# Reading a nanobody interface, substitution by substitution

We began with a nanobody of 113 residues, set against a TlpA family protein disulfide reductase from Flavobacterium.

Target sequence: MFINFWATWCPPCIAEMPSFQNLYANYQDKIIFLFVTTDSFEKANTFMNKENLTLPVYQSITNPPLEMESSTIPATFLIDKQGNIVLAKIGTANWNSDSFRGKLDQLLKK

Starting nanobody: DVQLQASGGGSVQAGGSLRLSCVASQNISSNNLMGWYRQVPGSQRERVALILSGWGFSAGSVEGRFTISRDNAKNSIYLQMNNLKPEDSAVYYCRAFANGGYWGQGTQVTVSS

Backbone model:
Amino acid sequence: MFINFWATWCPPCIAEMPSFQNLYANYQDKIIFLFVTTDSFEKANTFMNKENLTLPVYQSITNPPLEMESSTIPATFLIDKQGNIVLAKIGTANWNSDSFRGKLDQLLKK
Amino acid sequence: DVQLQASGGGSVQAGGSLRLSCVASQNISSNNLMGWYRQVPGSQRERVALILSGWGFSAGSVEGRFTISRDNAKNSIYLQMNNLKPEDSAVYYCRAFANGGYWGQGTQVTVSS
């Protein structure tokens, strides 16, 4: 499961979204993707349409667990099939790199 | 294997509320990721909520009207559905993701305008 915390007012979050869109296109059938925002659904959906993005938007019902809590966005967590955090990244990254996709492919084999 | 039983569906007027229940046959504390899905005839199942341990998420498509919760002591997850709309009419399924995933039997929700 792949969890990204973002907001429409967050330029570093927006900067990484093209790489997320490419990753989502290749892994959406194998991985659950949650693009979690505190923005309203209307605001987030309008943003996605304007940017020609199809990333699945979610809202958190409760506060994150302490180990996933961050005062800074973008923040990204990768959670394995057992519910363990296997990656935590604060800040922007290239999510469609060969190195990262190789890591995802290994985790999917488990 | 975990057996899942979903219940609580029924007919309700628009603006009404329903609470779905999903009871597992075994202790669910080891099944960290669980969720609720819905399906209308001719469409794929749509994910509407997830819970990771005690951390719940609501899909943007339900606009904050649905709340997932978990009670490990009762081996259950729940879906509180508020301000229901006719487009929420579907068969609702619960799922556990451990060991390749398990689905519950569906429960029909019908919302009349």

Numbering is sequential along each chain. Nothing here was measured: structures and binding outcomes alike were predictions.

The nanobody lay alongside a target strand, with binder Gly56, Ser58 and Gly60 making backbone hydrogen bonds to target Ile61, Gln59 and Val57. In CDR2, Trp55 nestled among target Ile3, Phe5, Pro64, Pro65 and Met68 and hydrogen-bonded to Ser60. Framework Arg47 met target Tyr58, CDR1 Leu33 touched target Met1, and CDR3 Phe97 rested on target Ile32.

We compared each variant with the parent, meaning the best design up to that point.

## Ser58Leu and Ala59Tyr

By the model's reckoning, the CDR2 variant with Ser58Leu and Ala59Tyr was a weaker binder than the parent. Leu58 kept the backbone bond to target Gln59, and Tyr59 spread beyond target Tyr58 to Pro56 and Val57. But binder Arg47 left target Ile32, and binder Thr67 left target Ile61, so the added bulk may have shifted the fit.

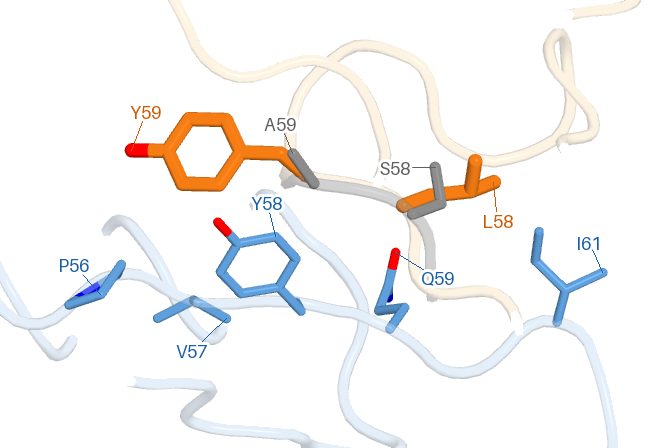
Ser58Leu and Ala59Tyr near target Pro56 through Gln59 and Ile61, with old side chains gray, new ones orange and target residues blue. In every panel, a dashed line is a polar contact in that particular model; a bond that most other predictions lack is treated as absent in the text.

## Leu33Ile and Leu50Trp

With Leu33Ile and Leu50Trp in place, the binder appeared to fall far short of the parent in predicted binding. The leucines had touched target Met1 and Leu34, respectively, and the variant found no reliable pose. Perhaps the large indole did not fit at CDR2 position 50, though either substitution could have contributed.

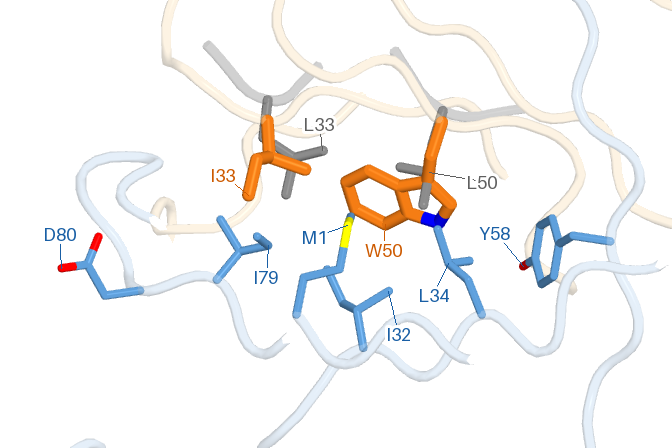
Leu33Ile and Leu50Trp beside target Met1, Ile32, Leu34 and Ile79.

## Phe57Ile and Phe97Thr

Together, Phe57Ile and Phe97Thr were predicted to benefit binding. Position 57 in CDR2 traded target Leu34 and Val36 for Tyr58, while Thr97 let go of target Ile32. Binder Gly56 gained a backbone bond to target Thr62, suggesting that a smaller neighbor let the loop settle closer. This variant became the parent.

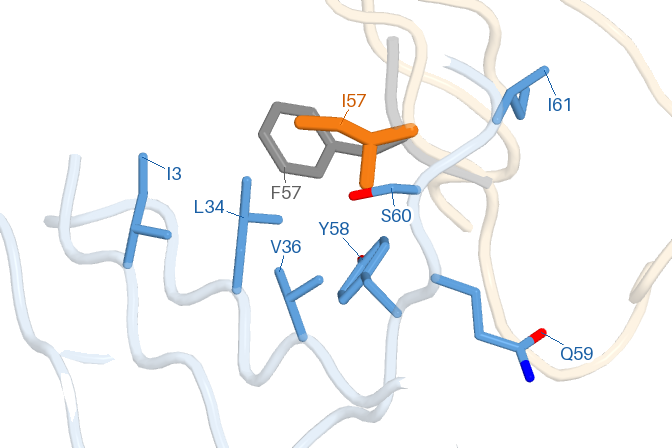
Phe57Ile among target Leu34, Val36 and Tyr58.

## Gly54Gln and Trp55Gln

When Gly54Gln and Trp55Gln were modeled, the complex was severely destabilized, and its arrangement became uncertain. Gly54 had bonded to target Thr62 through its backbone, and Trp55 had filled the pocket around target Phe5. Flexible, polar glutamine was probably a poor stand-in for a ring in that greasy setting.

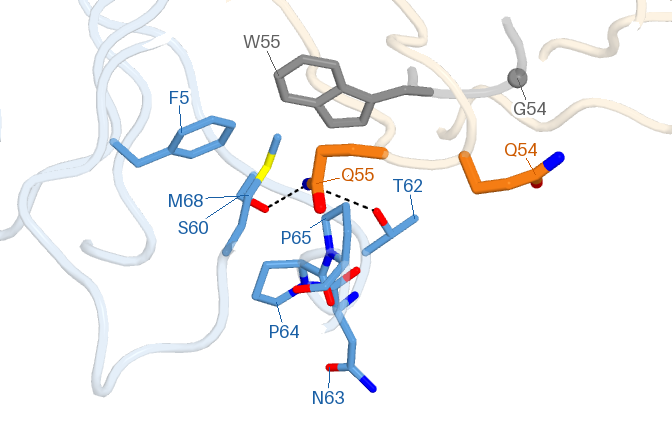
Gly54Gln and Trp55Gln near target Phe5, Ser60, Thr62 and Pro64.

## Leu52Ile, Ile57His and Ser58His

Applied to the parent, Leu52Ile, Ile57His and Ser58His strongly disfavored predicted binding. These CDR2 positions had met target Met1, Tyr58, and Gln59 with Ile61, respectively, but no convincing pose remained. Adjacent polar rings may have disturbed the pairing along the target strand.

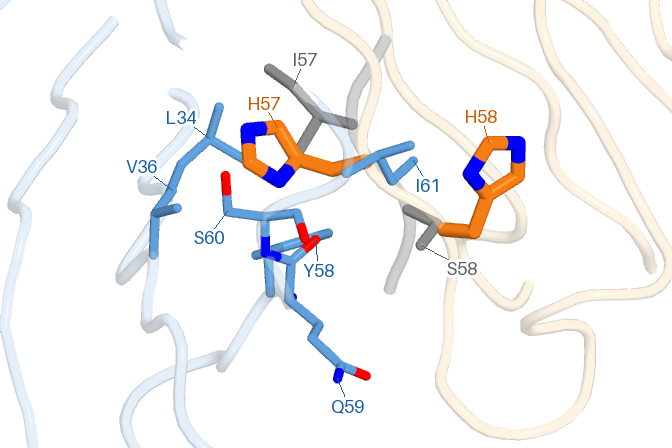
Ile57His and Ser58His along target Tyr58 through Ile61.

## Ile57Phe and Asn99Gly

Next came Ile57Phe with Asn99Gly, and this binder was expected to bind more weakly than the parent. Phe57 returned to target Leu34 and Val36, but binder Arg47 and Gly54 lost their hydrogen bonds to target Tyr58 and Thr62. The ring may have displaced its neighbors; CDR3 position 99 made no lasting contact either way.

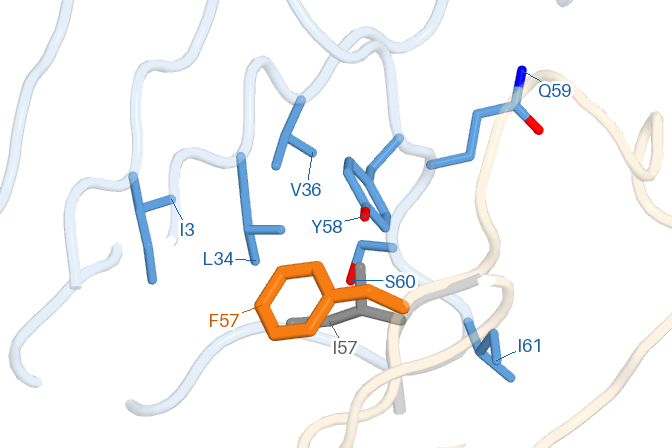
Ile57Phe beside target Leu34, Val36 and Tyr58.

## Trp55Ile and Ile57Asn

The model rated the variant with Trp55Ile and Ile57Asn a much weaker binder than the parent, and could not place it with confidence. Isoleucine offered neither the indole's broad face nor its hydrogen bond to target Ser60, and asparagine put a polar group where isoleucine had leaned on target Tyr58. Both plausibly hurt.

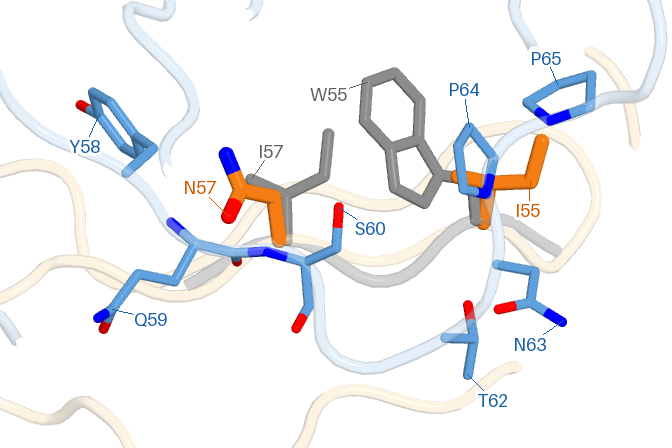
Trp55Ile and Ile57Asn laid onto the parent's pose, near target Tyr58, Ser60 and Pro64.

## Trp55Ser and Ser58Tyr

Carrying Trp55Ser and Ser58Tyr, the binder appeared to underperform the parent badly, with no dependable modeled pose. Serine was presumably too small to span target Phe5, Pro64 and Met68 as tryptophan had. What Tyr58 did beside target Ile61 could not be read.

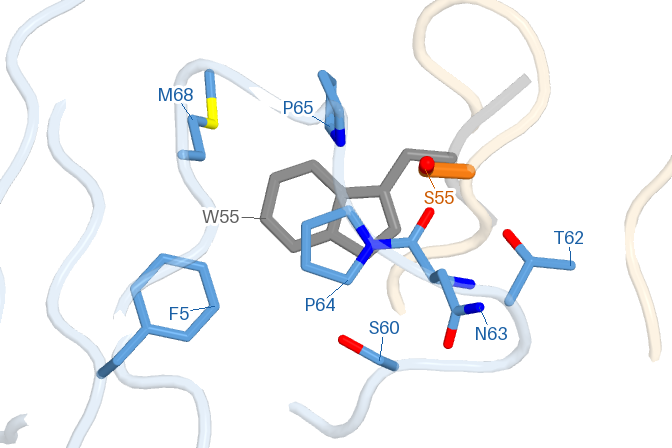
Trp55Ser laid onto the parent's pose, by target Phe5, Pro64, Pro65 and Met68.

## Leu33Ile and Trp55Leu

Leu33Ile with Trp55Leu was predicted to be highly detrimental to binding. Ile33 still touched target Met1. Leu55 held on to target Phe5, Pro64 and Pro65, but lost Ile3, Val36, Asn63, Met68 and the hydrogen bond to Ser60. Hydrophobicity alone seemed insufficient for this pocket.

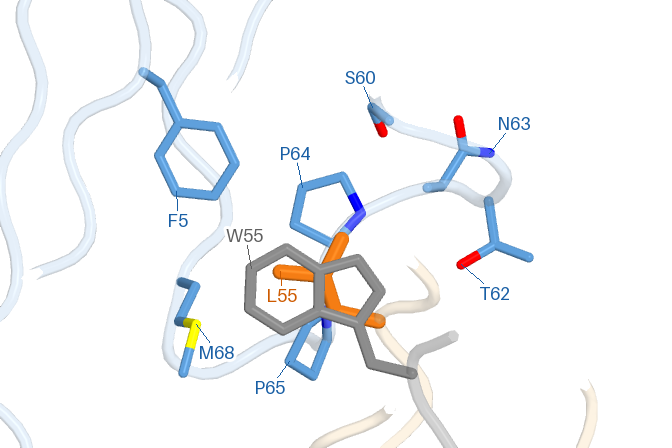
Trp55Leu among target Phe5, Ser60, Pro64, Pro65 and Met68.

## Asn32Tyr, Leu33Phe and Leu50Phe

Modeling Asn32Tyr, Leu33Phe and Leu50Phe left the complex greatly destabilized. Yet the rings found new partners: Tyr32 met target Gly83, Phe33 reached target Ile79 through Lys81, and Phe50 added target Met1 and Ile32. Elsewhere, framework Glu63 came away from target Ser40 and Phe41. Bulk at one end may have pried the other loose.

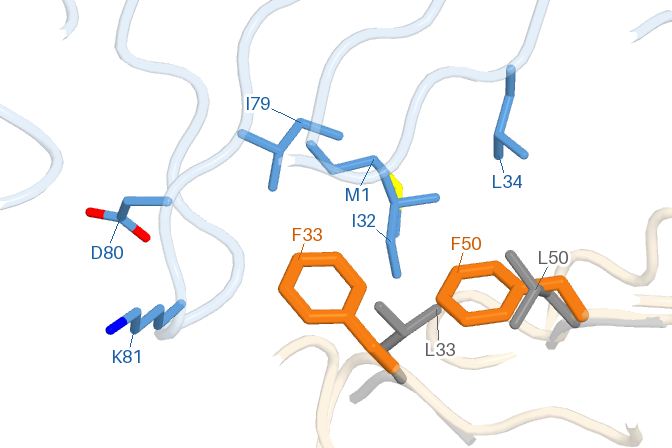
Leu33Phe and Leu50Phe near target Met1, Ile32, Leu34 and Ile79 through Lys81.

## Ser58Tyr and Thr97Asp

Introduced into the parent, Ser58Tyr and Thr97Asp disfavored binding in the model. Tyr58 kept serine's contacts with target Gln59 and Ile61, and Asp97 only grazed target Ile32, a poor partner for a charge. Binder Gly54 and Gly56 lost backbone bonds to the target's Ile61–Thr62 stretch, a likely part of the cost.

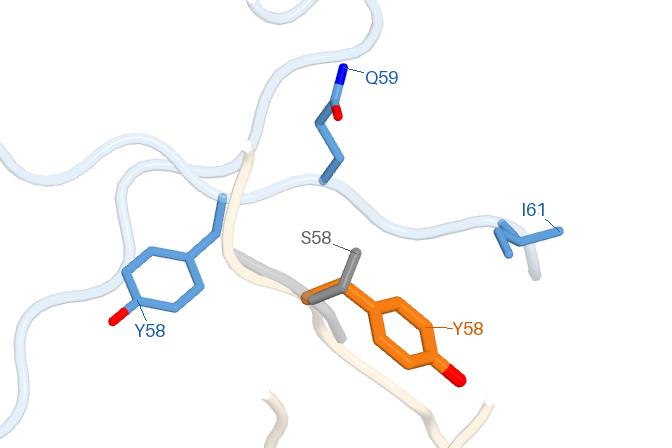
Ser58Tyr beside target Tyr58, Gln59 and Ile61.

## Trp55Ile, Ile57Thr and Asn99Lys

We evaluated Trp55Ile, Ile57Thr and Asn99Lys, and this binder was computed to bind far more weakly than the parent. No trustworthy pose emerged. Again the pocket around target Phe5 had lost its ring and target Tyr58 had a more polar neighbor, probably mattering more than position 99, which had lacked a stable contact.

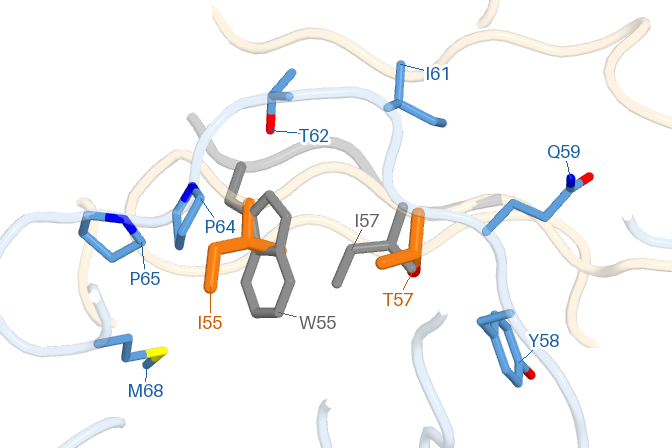
Trp55Ile and Ile57Thr near target Tyr58, Pro64, Pro65 and Met68.

## Leu52Ile, Gly54Glu and Gly56Phe

By the model's estimate, the variant with Leu52Ile, Gly54Glu and Gly56Phe was about as good a binder as the parent, which we kept. Ile52 still met target Met1, and positions 54 and 56 retained their backbone bonds, so glycine seemed dispensable there. Phe56 added packing on target Ile61 and Thr62, perhaps offset by binder Glu63 losing hydrogen bonds to target Phe41 and Gln59.

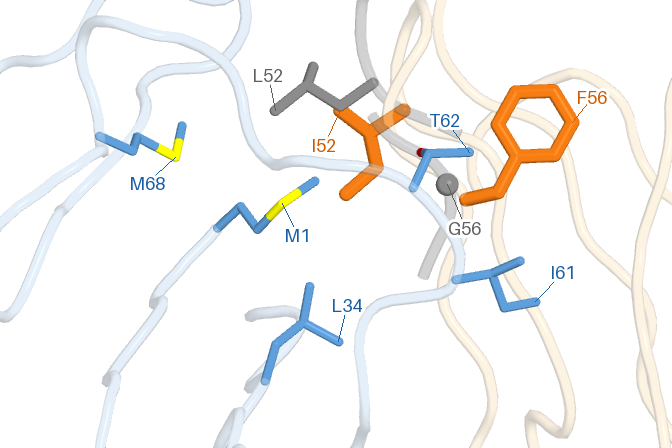
Leu52Ile and Gly56Phe near target Met1, Ile61 and Thr62.

## Ile57Phe, Thr97Phe and Asn99Gly

With Ile57Phe, Thr97Phe and Asn99Gly in place, the modeled binder appeared to trail the parent. The phenylalanines recovered their original packing on target Leu34, Val36 and Ile32, while binder Gly54 and Gly56 lost backbone bonds to target Thr62. This again suggested a preference for isoleucine at 57, although Asn99Gly accompanied both reversions.

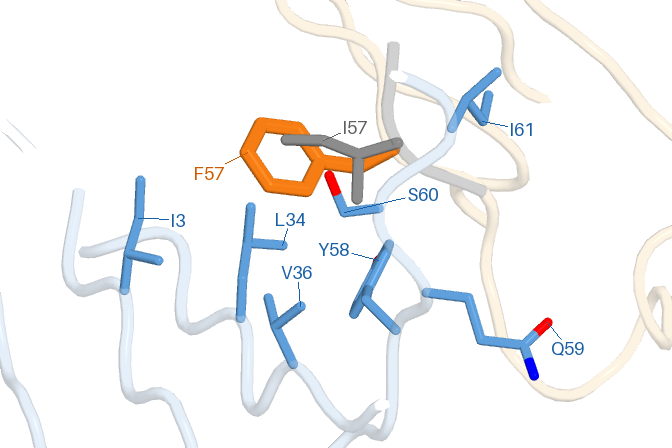
Ile57Phe against target Leu34, Val36 and Tyr58.

## Gly54Leu, Trp55Tyr and Ser58Met

In combination, Gly54Leu, Trp55Tyr and Ser58Met were predicted to help binding. Tyr55 gave up target Ile3 and Val36, but kept Phe5, both prolines and the Ser60 hydrogen bond, and packed against Ser60 and Thr62. Tyrosine apparently preserved what the pocket needed, a flat ring with a polar group. Leu54 and Met58 kept their predecessors' contacts. No single substitution could take the credit, and all three entered the new parent.

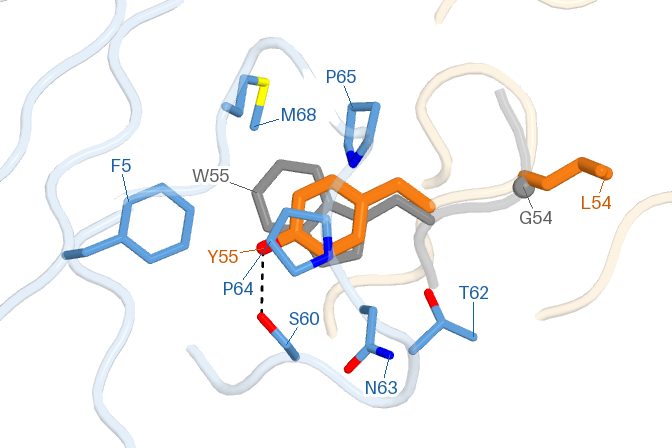
Gly54Leu and Trp55Tyr by target Phe5, Ser60, Thr62, Pro64 and Pro65.

## Leu33Asn and Thr97Leu

When Leu33Asn and Thr97Leu were modeled, the complex was stabilized. Asn33 left target Met1 and merely brushed Ile79 and Gly83, while binder Leu50 and Leu52 took up contact with that methionine. Leu97 reached target Ile32, a natural aliphatic match, and binder Arg47 regained its hydrogen bond to target Tyr58. Either substitution may have helped, and this became the parent.

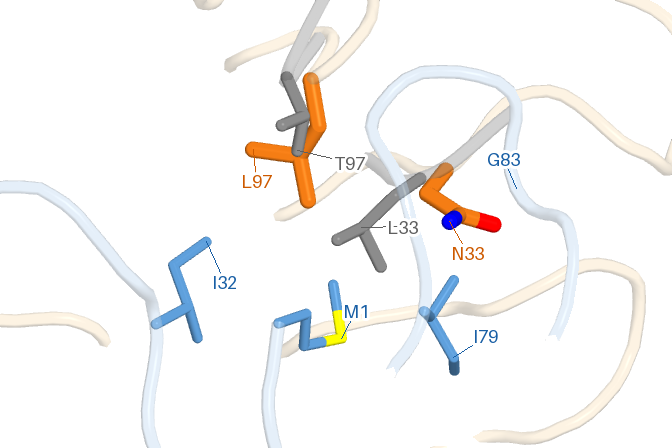
Leu33Asn and Thr97Leu near target Met1, Ile32, Ile79 and Gly83.

## Leu50Trp and Met58Leu

Applied to this parent, Leu50Trp and Met58Leu heavily disfavored predicted binding. Trp50 added target Ile32 to Met1 and Leu34, and Leu58 kept methionine's contacts, so the contacts did not explain the drop. Still, every variant with a ring at 50 had fared very poorly, hinting at crowding.

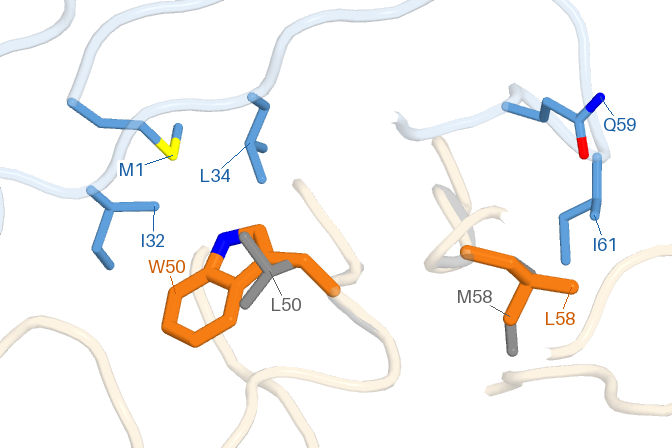
Leu50Trp and Met58Leu beside target Met1, Ile32, Leu34, Gln59 and Ile61.

## Asn33Gly and Tyr55Pro

With Asn33Gly and Tyr55Pro, the binder was expected to bind much more weakly than the parent, and its pose was unresolved. Asn33 had had little contact to lose. Proline was the likelier cause, since it removed the aromatic ring and the bond to target Ser60 while constraining the CDR2 backbone.

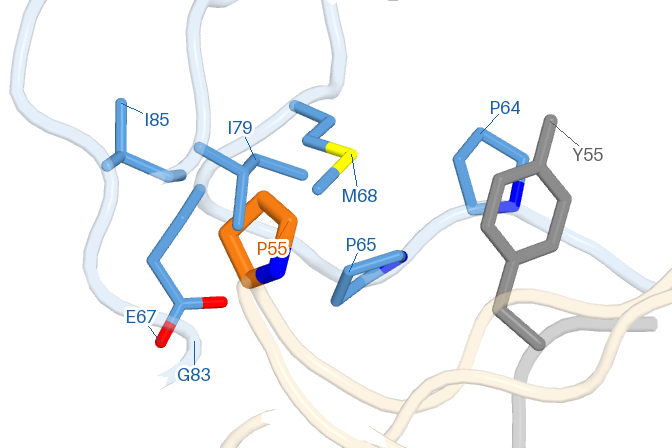
Tyr55Pro laid onto the parent's pose, near target Pro64, Pro65 and Met68.

## The resulting design

The best design carried Leu33Asn, Gly54Leu, Trp55Tyr, Phe57Ile, Ser58Met and Phe97Leu relative to the start. It was predicted to bind far better than the starting nanobody, with a confidently modeled interface.

Final sequence: DVQLQASGGGSVQAGGSLRLSCVASQNISSNNNMGWYRQVPGSQRERVALILSLYGIMAGSVEGRFTISRDNAKNSIYLQMNNLKPEDSAVYYCRALANGGYWGQGTQVTVSS

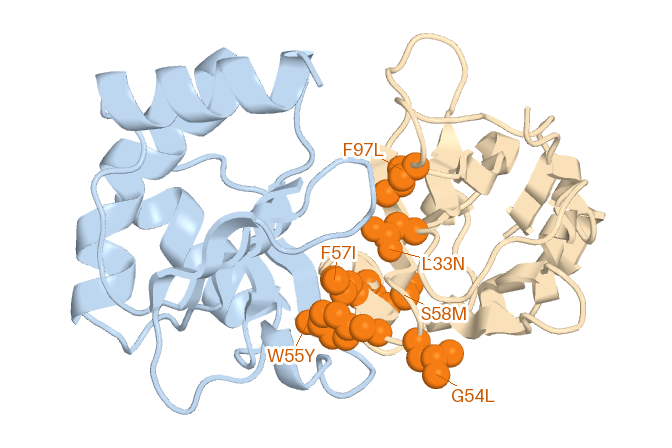
The final complex, with the target pale blue, the binder pale orange and side chains that differ from the start as orange spheres.

## What this target wanted

Above all, the predictions favored an aromatic side chain able to hydrogen-bond at binder position 55, tyrosine or tryptophan, lying against target Phe5, Pro64 and Pro65 and bonding to Ser60. Every variant with a nonaromatic residue there fared far worse, though each carried other substitutions too.

They also favored intact backbone bonds from binder positions 54, 56, 58 and 60 to the target's Val57–Thr62 stretch. Positions 54 and 56 accepted larger side chains, and methionine sat well at 58. Framework Arg47 on target Tyr58 and Glu63 by target Phe41 and Gln59 supported this pairing.

Around that core, the models favored moderate aliphatic side chains: isoleucine at binder 57 against target Tyr58, leucine at binder 50 and 52 by target Met1, and leucine at binder 97 on target Ile32. Binder position 33 needed little contact. The choices to avoid, by these predictions, were rings at 50, polar residues at 57, and bulk that gained new contacts while loosening existing ones.